Mutating a minibinder against the LexA repressor

An arginine in the last strand of the LexA repressor from Halalkalibacterium halodurans meets two parts of a 64-residue minibinder at once: its backbone pairs with the binder's first strand, and it also hydrogen bonds to the binder's helix. All structures and outcomes here come from calculation, and none has been measured.

Target sequence: MSKLSRRQQEILDYIKEEVRAKGYPPSVREIGEAVGLASSSTVHGHLSRLEKKGYIRRDPTKPRAIEVLDLENLASETTEAKATYIPVVGKVTAGLPITAVENVEEYFPLPEQLTANDNTYALRIQGDSMIEAGIFDGDLVIVRQQQTADNGDIIVAMTEEDEATVKRFFREKDYIRLQPENSTMEPIILTTCTILGKVIGVFRTIH

Starting binder: DELESEESETFFAEKGYFGMTVKRYRDENDDIPRYEILSVYEVPEEELTDEQKKSWELFLKNNR

Predicted complex (target, then binder):
């Protein structure tokens, strides 16, 4: 059974109460006002999702033709973490912000528990340099954009060849060491390092 | 090439291990893939598989 977003649940609950109280459904404008959405297009988007999920049925030729389907089966039974959408970066372009439009391949949902409402992005992992840190080829690493790192952080860094790399960061006395978490690989030794963020989580598709 | 699909995803961080089901689709006005979250839940540690728990534990050690 599909779960509703918080906003969709609020809309559905309002529609159900209005139908039960008044005998007819509210208009799109009334829905927007009740849940604090200023845009009718946003309300229509939510209603389309509710309709597709089988919670309502609409007649688009009529302003109040919203039918709530199976009212008793629409009650929410769980509270889940809310999510935000973050950019998934495919490549890094020197001189541009990491989340510049040119670098973003798509947007992907992330539970709010994993973000601090800061600049968060995702980067697709290619290769096996971090397998001993539990990060595998094909994973998305969730990155908090920041320009600094502490020793032992897993970071995204820009190489001198303008490519992103994910490694464990160590500042030594006279150099920076980017350490693969793979005992068959040698560290990268740098005098300077452009830090693009700190890895705070890992997203993995179930096969 | 489906316009819509449902996918099961997992993710993990310091604060927990989560599962989710997402619907992947394309917007009618452009061809950019988009996602709709159908469910999000935290997985209790005792319900993780050995592989899931190993991956998460290895990640959690990254700040040592």
């Amino acid at each position: 059974m599909s779960k509703l977003s918080r906003r969709q649940q609020e809309i559905l609950d309002y529609i159900k109460e209005e139908v039960r109280a008044k005998g007819y459904p509210p208009s799109v404008r009334e829905i927007g006002e009740a849940v604090g959405l200023a845009s009718s297009s946003t309300v229509h988007g939510h209603l389309s999702r509710l309709e597709k999920k089988g919670y309502i049925r609409r007649d688009p030729t009529k302003p109040r033709a919203i039918e709530v389907l199976d009212l008793e089966n629409l009650a929410s039974e769980t509270t889940e973490a809310k999510a935000t959408y973050i950019p998934v970066v495919g490549k890094v372009t020197a001189g541009l912000p990491i989340t510049a439009v040119e670098n973003v391949e798509e947007y992907f949902p992330l539970p709010e528990q994993l973000t601090a409402n800061d600049n968060t992005y995702a980067l697709r992992i290619q290769g096996d340099s971090m397998i001993e840190a539990g990060i595998f080829d094909g994973d998305l690493v969730i990155v908090r954009q920041q320009q600094t790192a502490d020793n032992g952080d897993i970071i995204v860094a820009m190489t001198e060849e303008d490519e992103a790399t994910v490694k464990r960061f160590f500042r030594e006395k006279d150099y920076i060491r980017l350490q693969p978490e793979n005992s068959t690989m040698e560290p990268i030794i740098l005098t300077t390092c452009t830090i693009l963020g700190k890895v705070i989580g890992v997203f993995r598709t179930i096969h | 090439d489906e316009l819509e699909s449902e996918e099961s995803e997992t993710f993990f961080a310091e604060k927990g291990y989560f599962g989710m089901t997402v619907k992947r689709y394309r917007d009618e006005n452009d061809d950019i893939p988009r996602y709709e979250i159908l469910s999000v839940y935290e997985v209790p540690e005792e319900e993780l598989t050995d592989e899931q728990k190993k991956s998460w534990e290895l990640f959690l050690k990254n700040n040592r």

That arginine is target R204. Binder S8, T10 and F12 pair backbone to backbone with target I206, R204 and V202. Other side chains of the binder's three strands cover target F108, P109, P111, L114 and F203, while its helix lies by target A133 and G134. This design is the first running best.

T10→W leaves predicted affinity about the same. In strand 1, the tryptophan keeps the pairing with target R204, drops threonine's additional hydrogen bond to that backbone, and reaches target K62 and P63. The extra surface brings no net gain, so T10 stays.

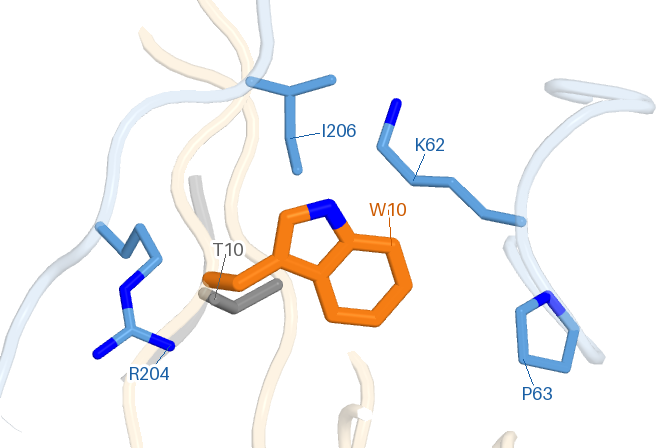
T10→W, with the old side chain in gray, the new one in orange, and target K62, P63, R204 and I206 in blue. These views use one predicted model apiece and draw its polar contacts as dashes; only those that persist from model to model count as bonds in the text.

F12→W makes little difference to the modelled interaction. The pose shifts, and this strand 1 residue leaves target V202 and R204 for L114, T115, I142, I200 and G201. Binder S8 also loses its pairing, so the new packing may only offset a disturbed strand. F12 stays.

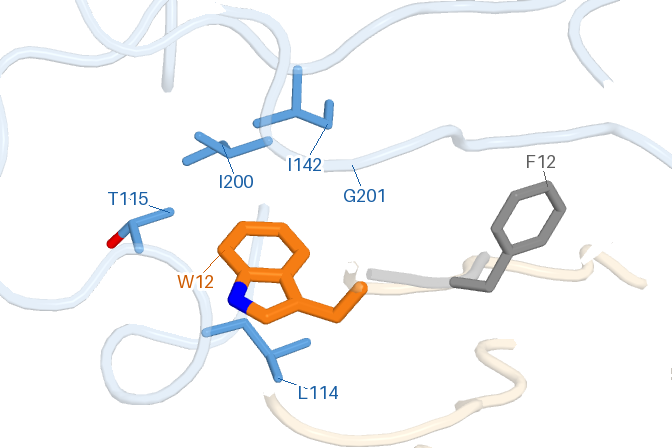
F12→W among target L114, T115, I142, I200 and G201.

Y25→W + L38→F is predicted to diminish binding and is dropped. Neither original residue, in strands 2 and 3 respectively, touches the target consistently, and the mutant cannot be placed reliably. The contacts do not explain the loss.

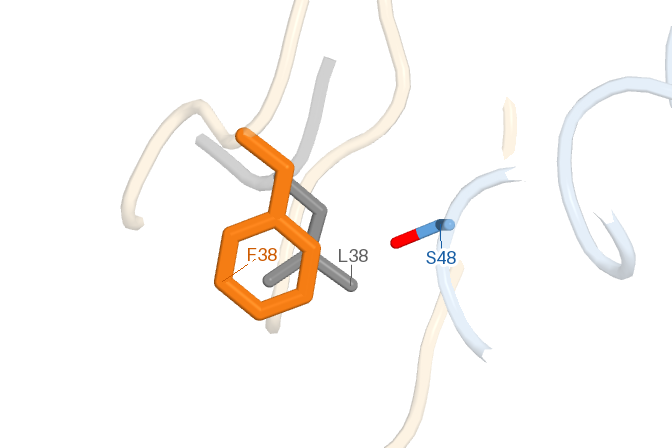
L38→F with target S48.

With F18→A + N62→Q, the modelled interaction gets weaker. Binder F18, in strand 2, rests on target Q113 and L114, and the loop backbone at N62 hydrogen bonds to target R168. Removing the ring could cost packing, but the mutant's pose is uncertain and neither mutation is isolated. Both are discarded.

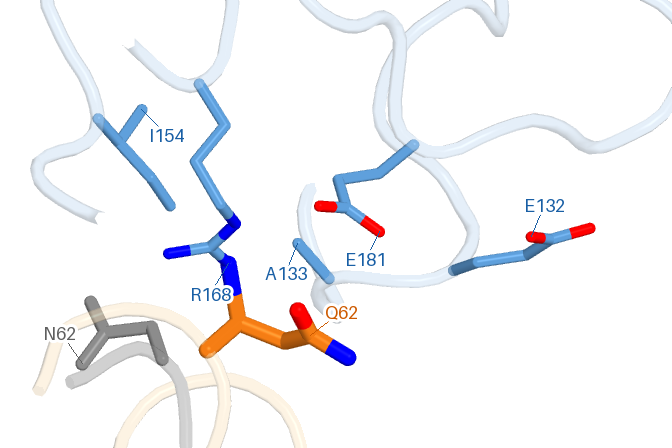
N62→Q with target E132, A133, I154, R168 and E181.

S39→T + V40→N is predicted to be harmless but brings no gain, and is not kept. In strand 3, S39 has no lasting contact and V40 touches target P111. Without a dependable pose, how the polar asparagine is accommodated is unknown.

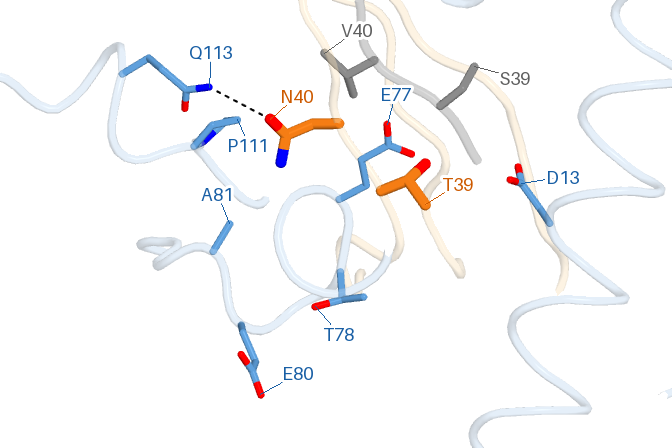
S39→T + V40→N with target residues including E80, A81, P111 and Q113.

For F18→M + Y25→I, predicted affinity hardly moves. Both strand 2 positions remain hydrophobic, and methionine might stand in for the ring against target Q113 and L114, though the pose is too uncertain to tell. The starting design is still the running best.

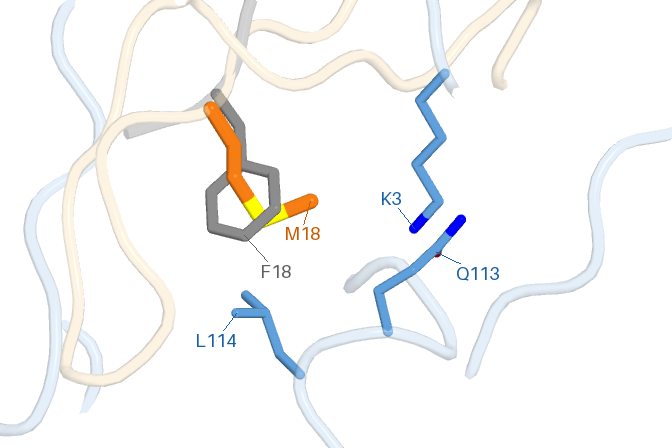
F18→M with target K3, Q113 and L114.

T10→S + Y35→M has no clear effect on predicted binding. In a shifted pose, serine keeps threonine's contacts. Methionine, in strand 3, retains the backbone hydrogen bond to target Y85 and the packing against F108 and P109, but loses tyrosine's hydrogen bond to target E106, which may be dispensable. Neither is carried forward.

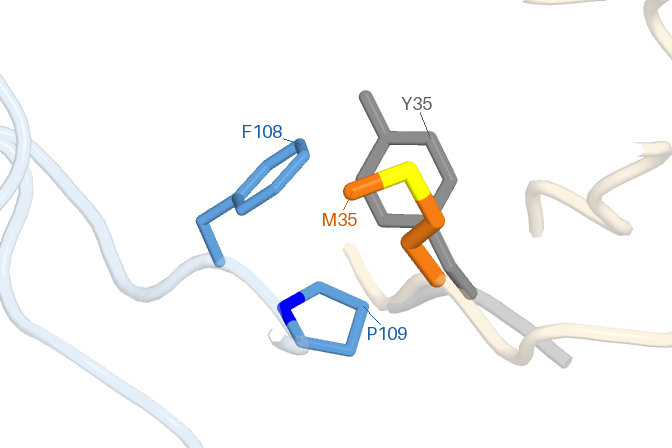
Y35→M beside target F108 and P109.

After E36→W + L38→W, the modelled interaction is about as strong as before. These strand 3 positions go from almost no contact to touching target A75, with W38 also reaching target E67 and L71 as the pose moves. This packing outside the main site seems to add little, and the pair is set aside.

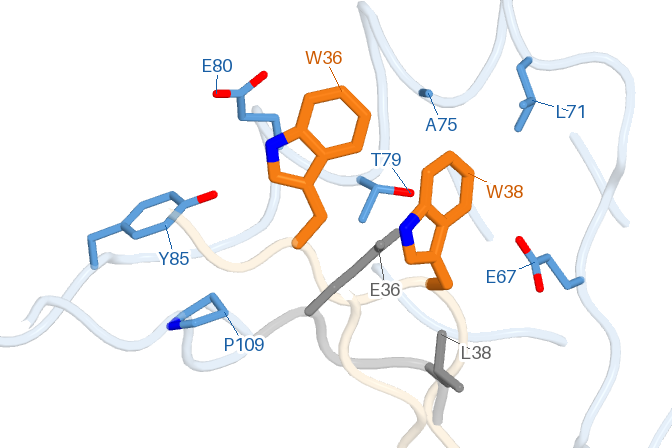
E36→W + L38→W with target residues including E67, L71, A75 and Y85.

F11→L + K61→Q is predicted to be neutral. In strand 1, the smaller leucine keeps target L114 but loses P111 and F203. The loop glutamine hydrogen bonds to target R168 and E181, where lysine only grazes R168. The pose shifts and binder S8 comes unpaired, so gains and losses may cancel. The running best stands.

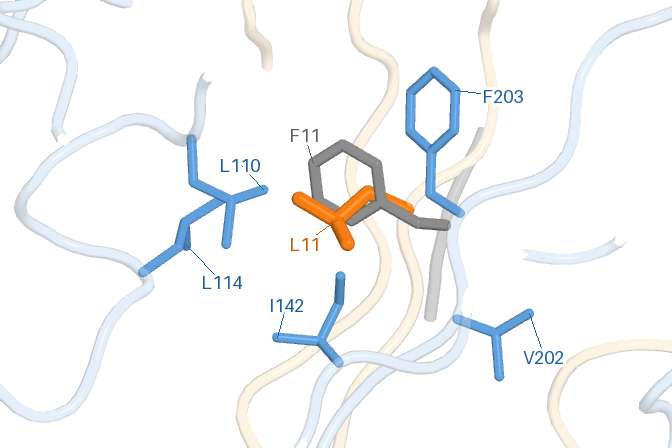
F11→L with target L110, L114, I142, V202 and F203.

T10→D is predicted to boost binding greatly and becomes the running best. Aspartate keeps the pairing with target R204 and the contact with I206, while losing threonine's additional hydrogen bond. The pose shifts, bringing binder I32, I37 and F59 against target E106, P111 and I135, respectively. A negative charge may suit the neighbourhood of R204, but no salt bridge appears, and the local contacts do not explain so large a gain.

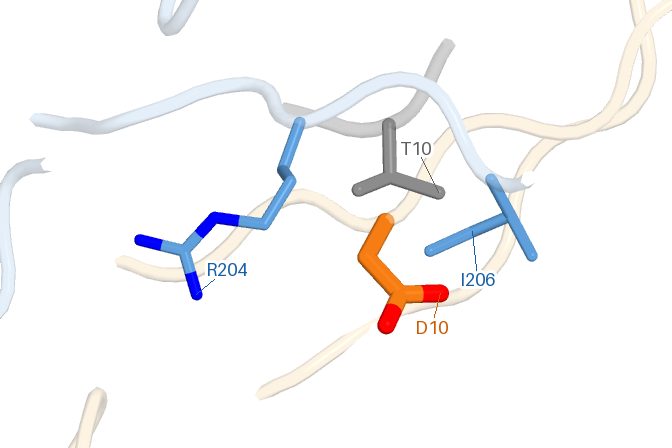
T10→D beside target R204 and I206.

With E9→V + F18→Y, predicted affinity increases slightly, and both are carried forward. In strand 1, valine gives up glutamate's hydrogen bonds to target T205 and lies against F108 and F203. Tyrosine touches target Q113 just as phenylalanine does. A nonpolar residue plausibly suits the aromatic patch at position 9, though the credit cannot be assigned to either mutation.

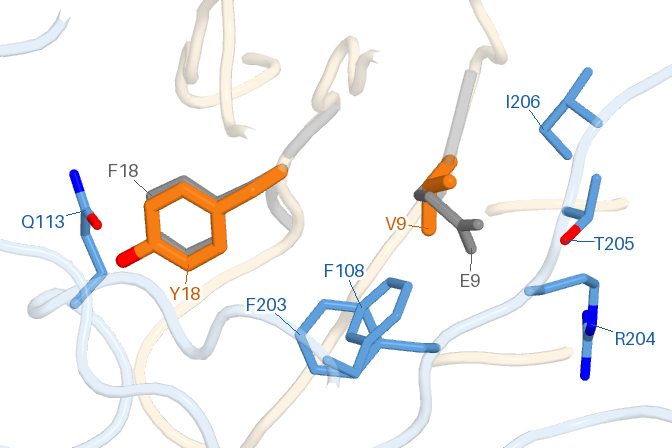
E9→V + F18→Y with target residues including F108, Q113, F203 and T205.

R64→W leaves the modelled interaction essentially unchanged. The binder's last residue goes from brushing target F170 and R177 to lying against G152, R168 and F170, while binder F11 loses target L114. Packing at a loose chain end may be worth little, and R64 stays.

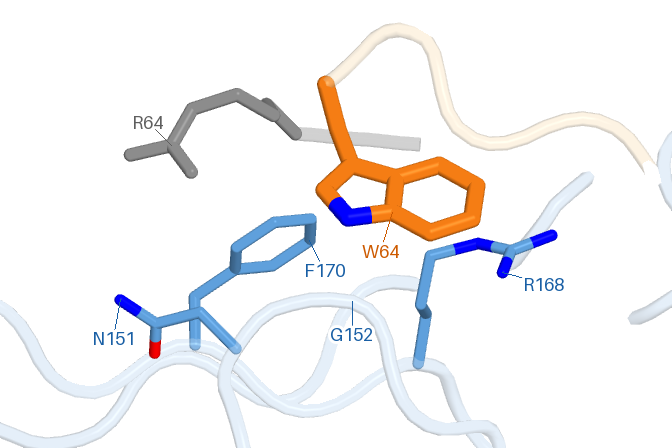
R64→W with target N151, G152, R168 and F170.

D10→T + N63→R gives about the same predicted affinity and is not adopted. Threonine regains its additional hydrogen bond to target R204. In a shifted pose, loop position 63 goes from glancing contact to a salt bridge with target E181 and a hydrogen bond to the E132 backbone, although it sits near the like charge of target R168. These bonds may compensate for losing aspartate, but R63 is not tested alone.

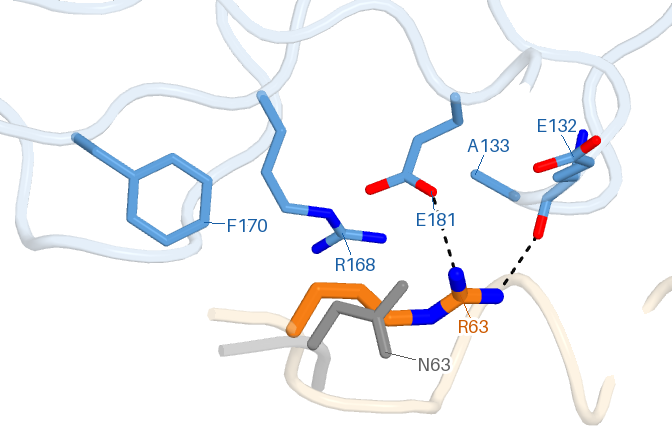
N63→R with target E132, A133, R168, F170 and E181.

F12→W, now on the running best carrying V9, D10 and Y18, is predicted to be neutral. This time tryptophan preserves the pairing with target V202 and the packing against V202 and R204. The larger ring finds no new partner, and binder F59 loses target I135 and G201. The running best is unchanged.

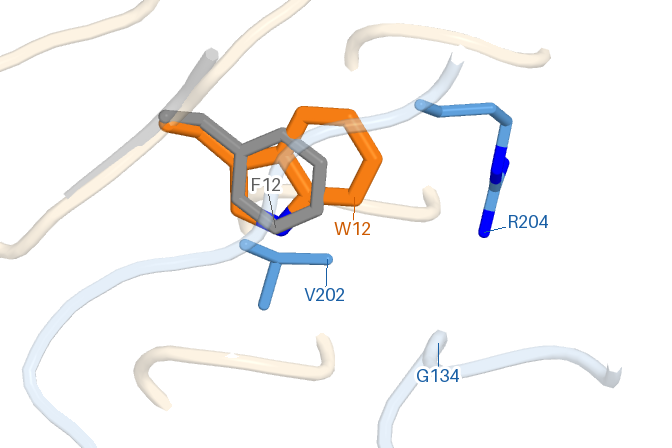
F12→W beside target G134, V202 and R204.

With V9→W + F12→W, the modelled interaction gets stronger, and this mutant becomes the running best. W9 keeps target F108 and F203 and extends to L140, R204 and T205, while W12 repeats phenylalanine's contacts. Since F12→W alone is neutral on the same background, the gain most likely comes from W9, whose broad ring can cover more of this largely hydrophobic patch than valine.

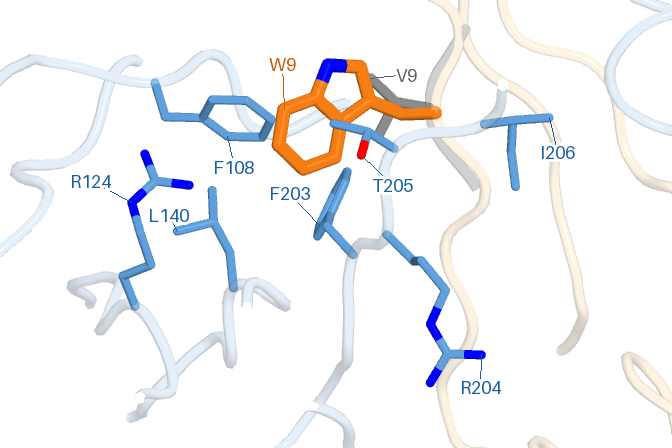
V9→W with target residues including F108, L140, F203, R204 and T205.

I32→M does not appreciably alter predicted binding. The longer loop side chain spreads from target E106 to E105 and Y107 as well. However, the pose moves, and binder V40 loses target P111 while binder F59 loses target I154 and V199. The trade appears even, and I32 stays.

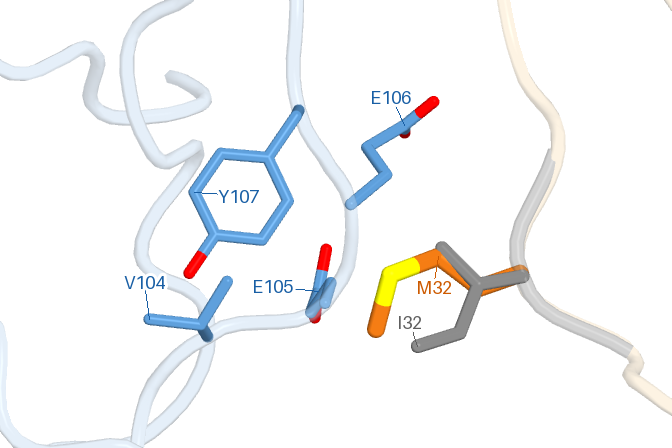
I32→M along target V104, E105, E106 and Y107.

N62→G is predicted to be harmless, without benefit, and is not kept. The pose shifts, but both residues only skim target N151, G152 and R168, suggesting that this loop side chain contributes little.

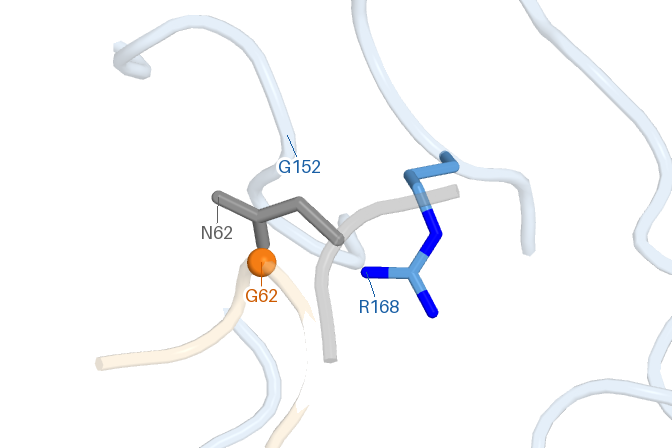
N62→G near target G152 and R168.

For Y18→F, predicted affinity holds steady. Either ring rests on target Q113, so the hydroxyl seems unimportant, which hints that the earlier slight gain owes more to position 9. Y18 remains.

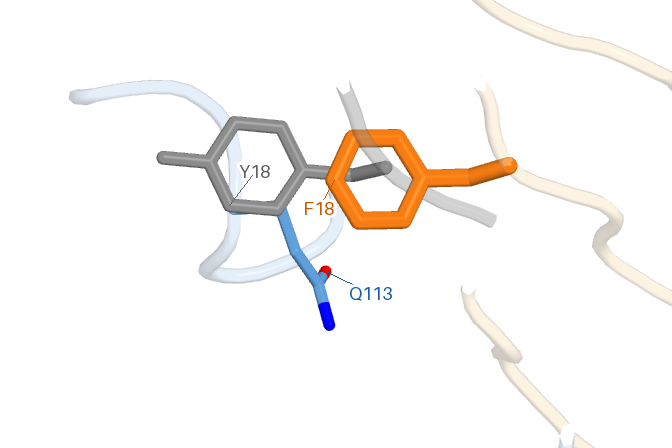
Y18→F beside target Q113.

S8→K + N62→G leaves the modelled interaction much as it is. Lysine keeps the strand 1 pairing with target I206, a bond that needs no particular side chain, and glycine again makes only faint contact. The pose shifts and binder F59 loses its backbone bond to target A133. Neither mutation is retained.

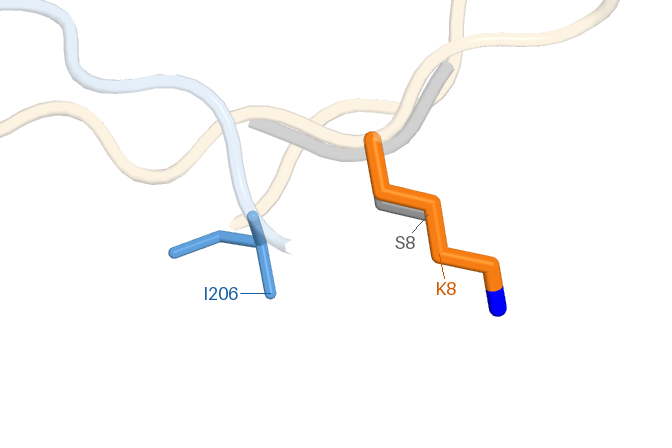
S8→K beside target I206.

The best design overall carries E9→W + T10→D + F12→W + F18→Y relative to the start. Its predicted binding is far stronger, and its interface is modelled with confidence.

Final binder: DELESEESWDFWAEKGYYGMTVKRYRDENDDIPRYEILSVYEVPEEELTDEQKKSWELFLKNNR

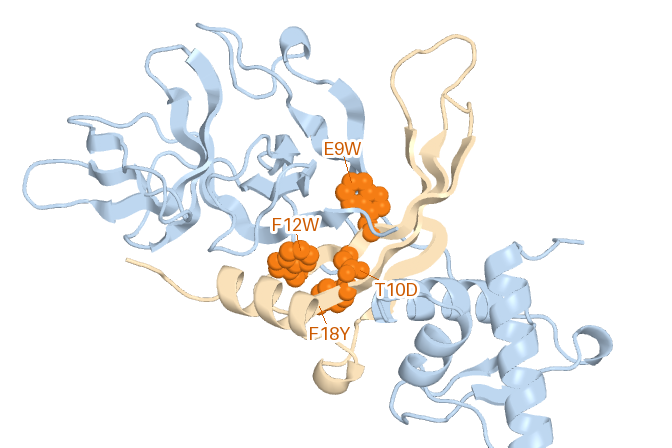
The final complex, with the target in pale blue, the binder in pale orange, and side chains that differ from the start as orange spheres.

The predictions favor a binder whose positions 8, 10 and 12 pair with the backbone of target I206, R204 and V202. On that strand they favor aspartate at 10, the largest gain although its cause is uncertain, and a large hydrophobic ring at 9 against target F108, L140 and F203. Phenylalanine and tryptophan serve about equally at 12, as do phenylalanine and tyrosine at 18.

Around the strand, the favored design keeps hydrophobic side chains at binder 11, 20, 35, 37 and 40 over the patch formed by target F108, P109, P111, L114 and F203. From the helix, binder S55 hydrogen bonds to target R204, and L58 and F59 cover the surface around target A133 and V202, though these positions are untested.

The predictions give little reason to add bulk at the margins, or to buy new contacts at the cost of strand pairing. They disfavor enlarging binder 25 and 38 together to tryptophan and phenylalanine, and cutting the ring at 18 down to alanine alongside glutamine at 62.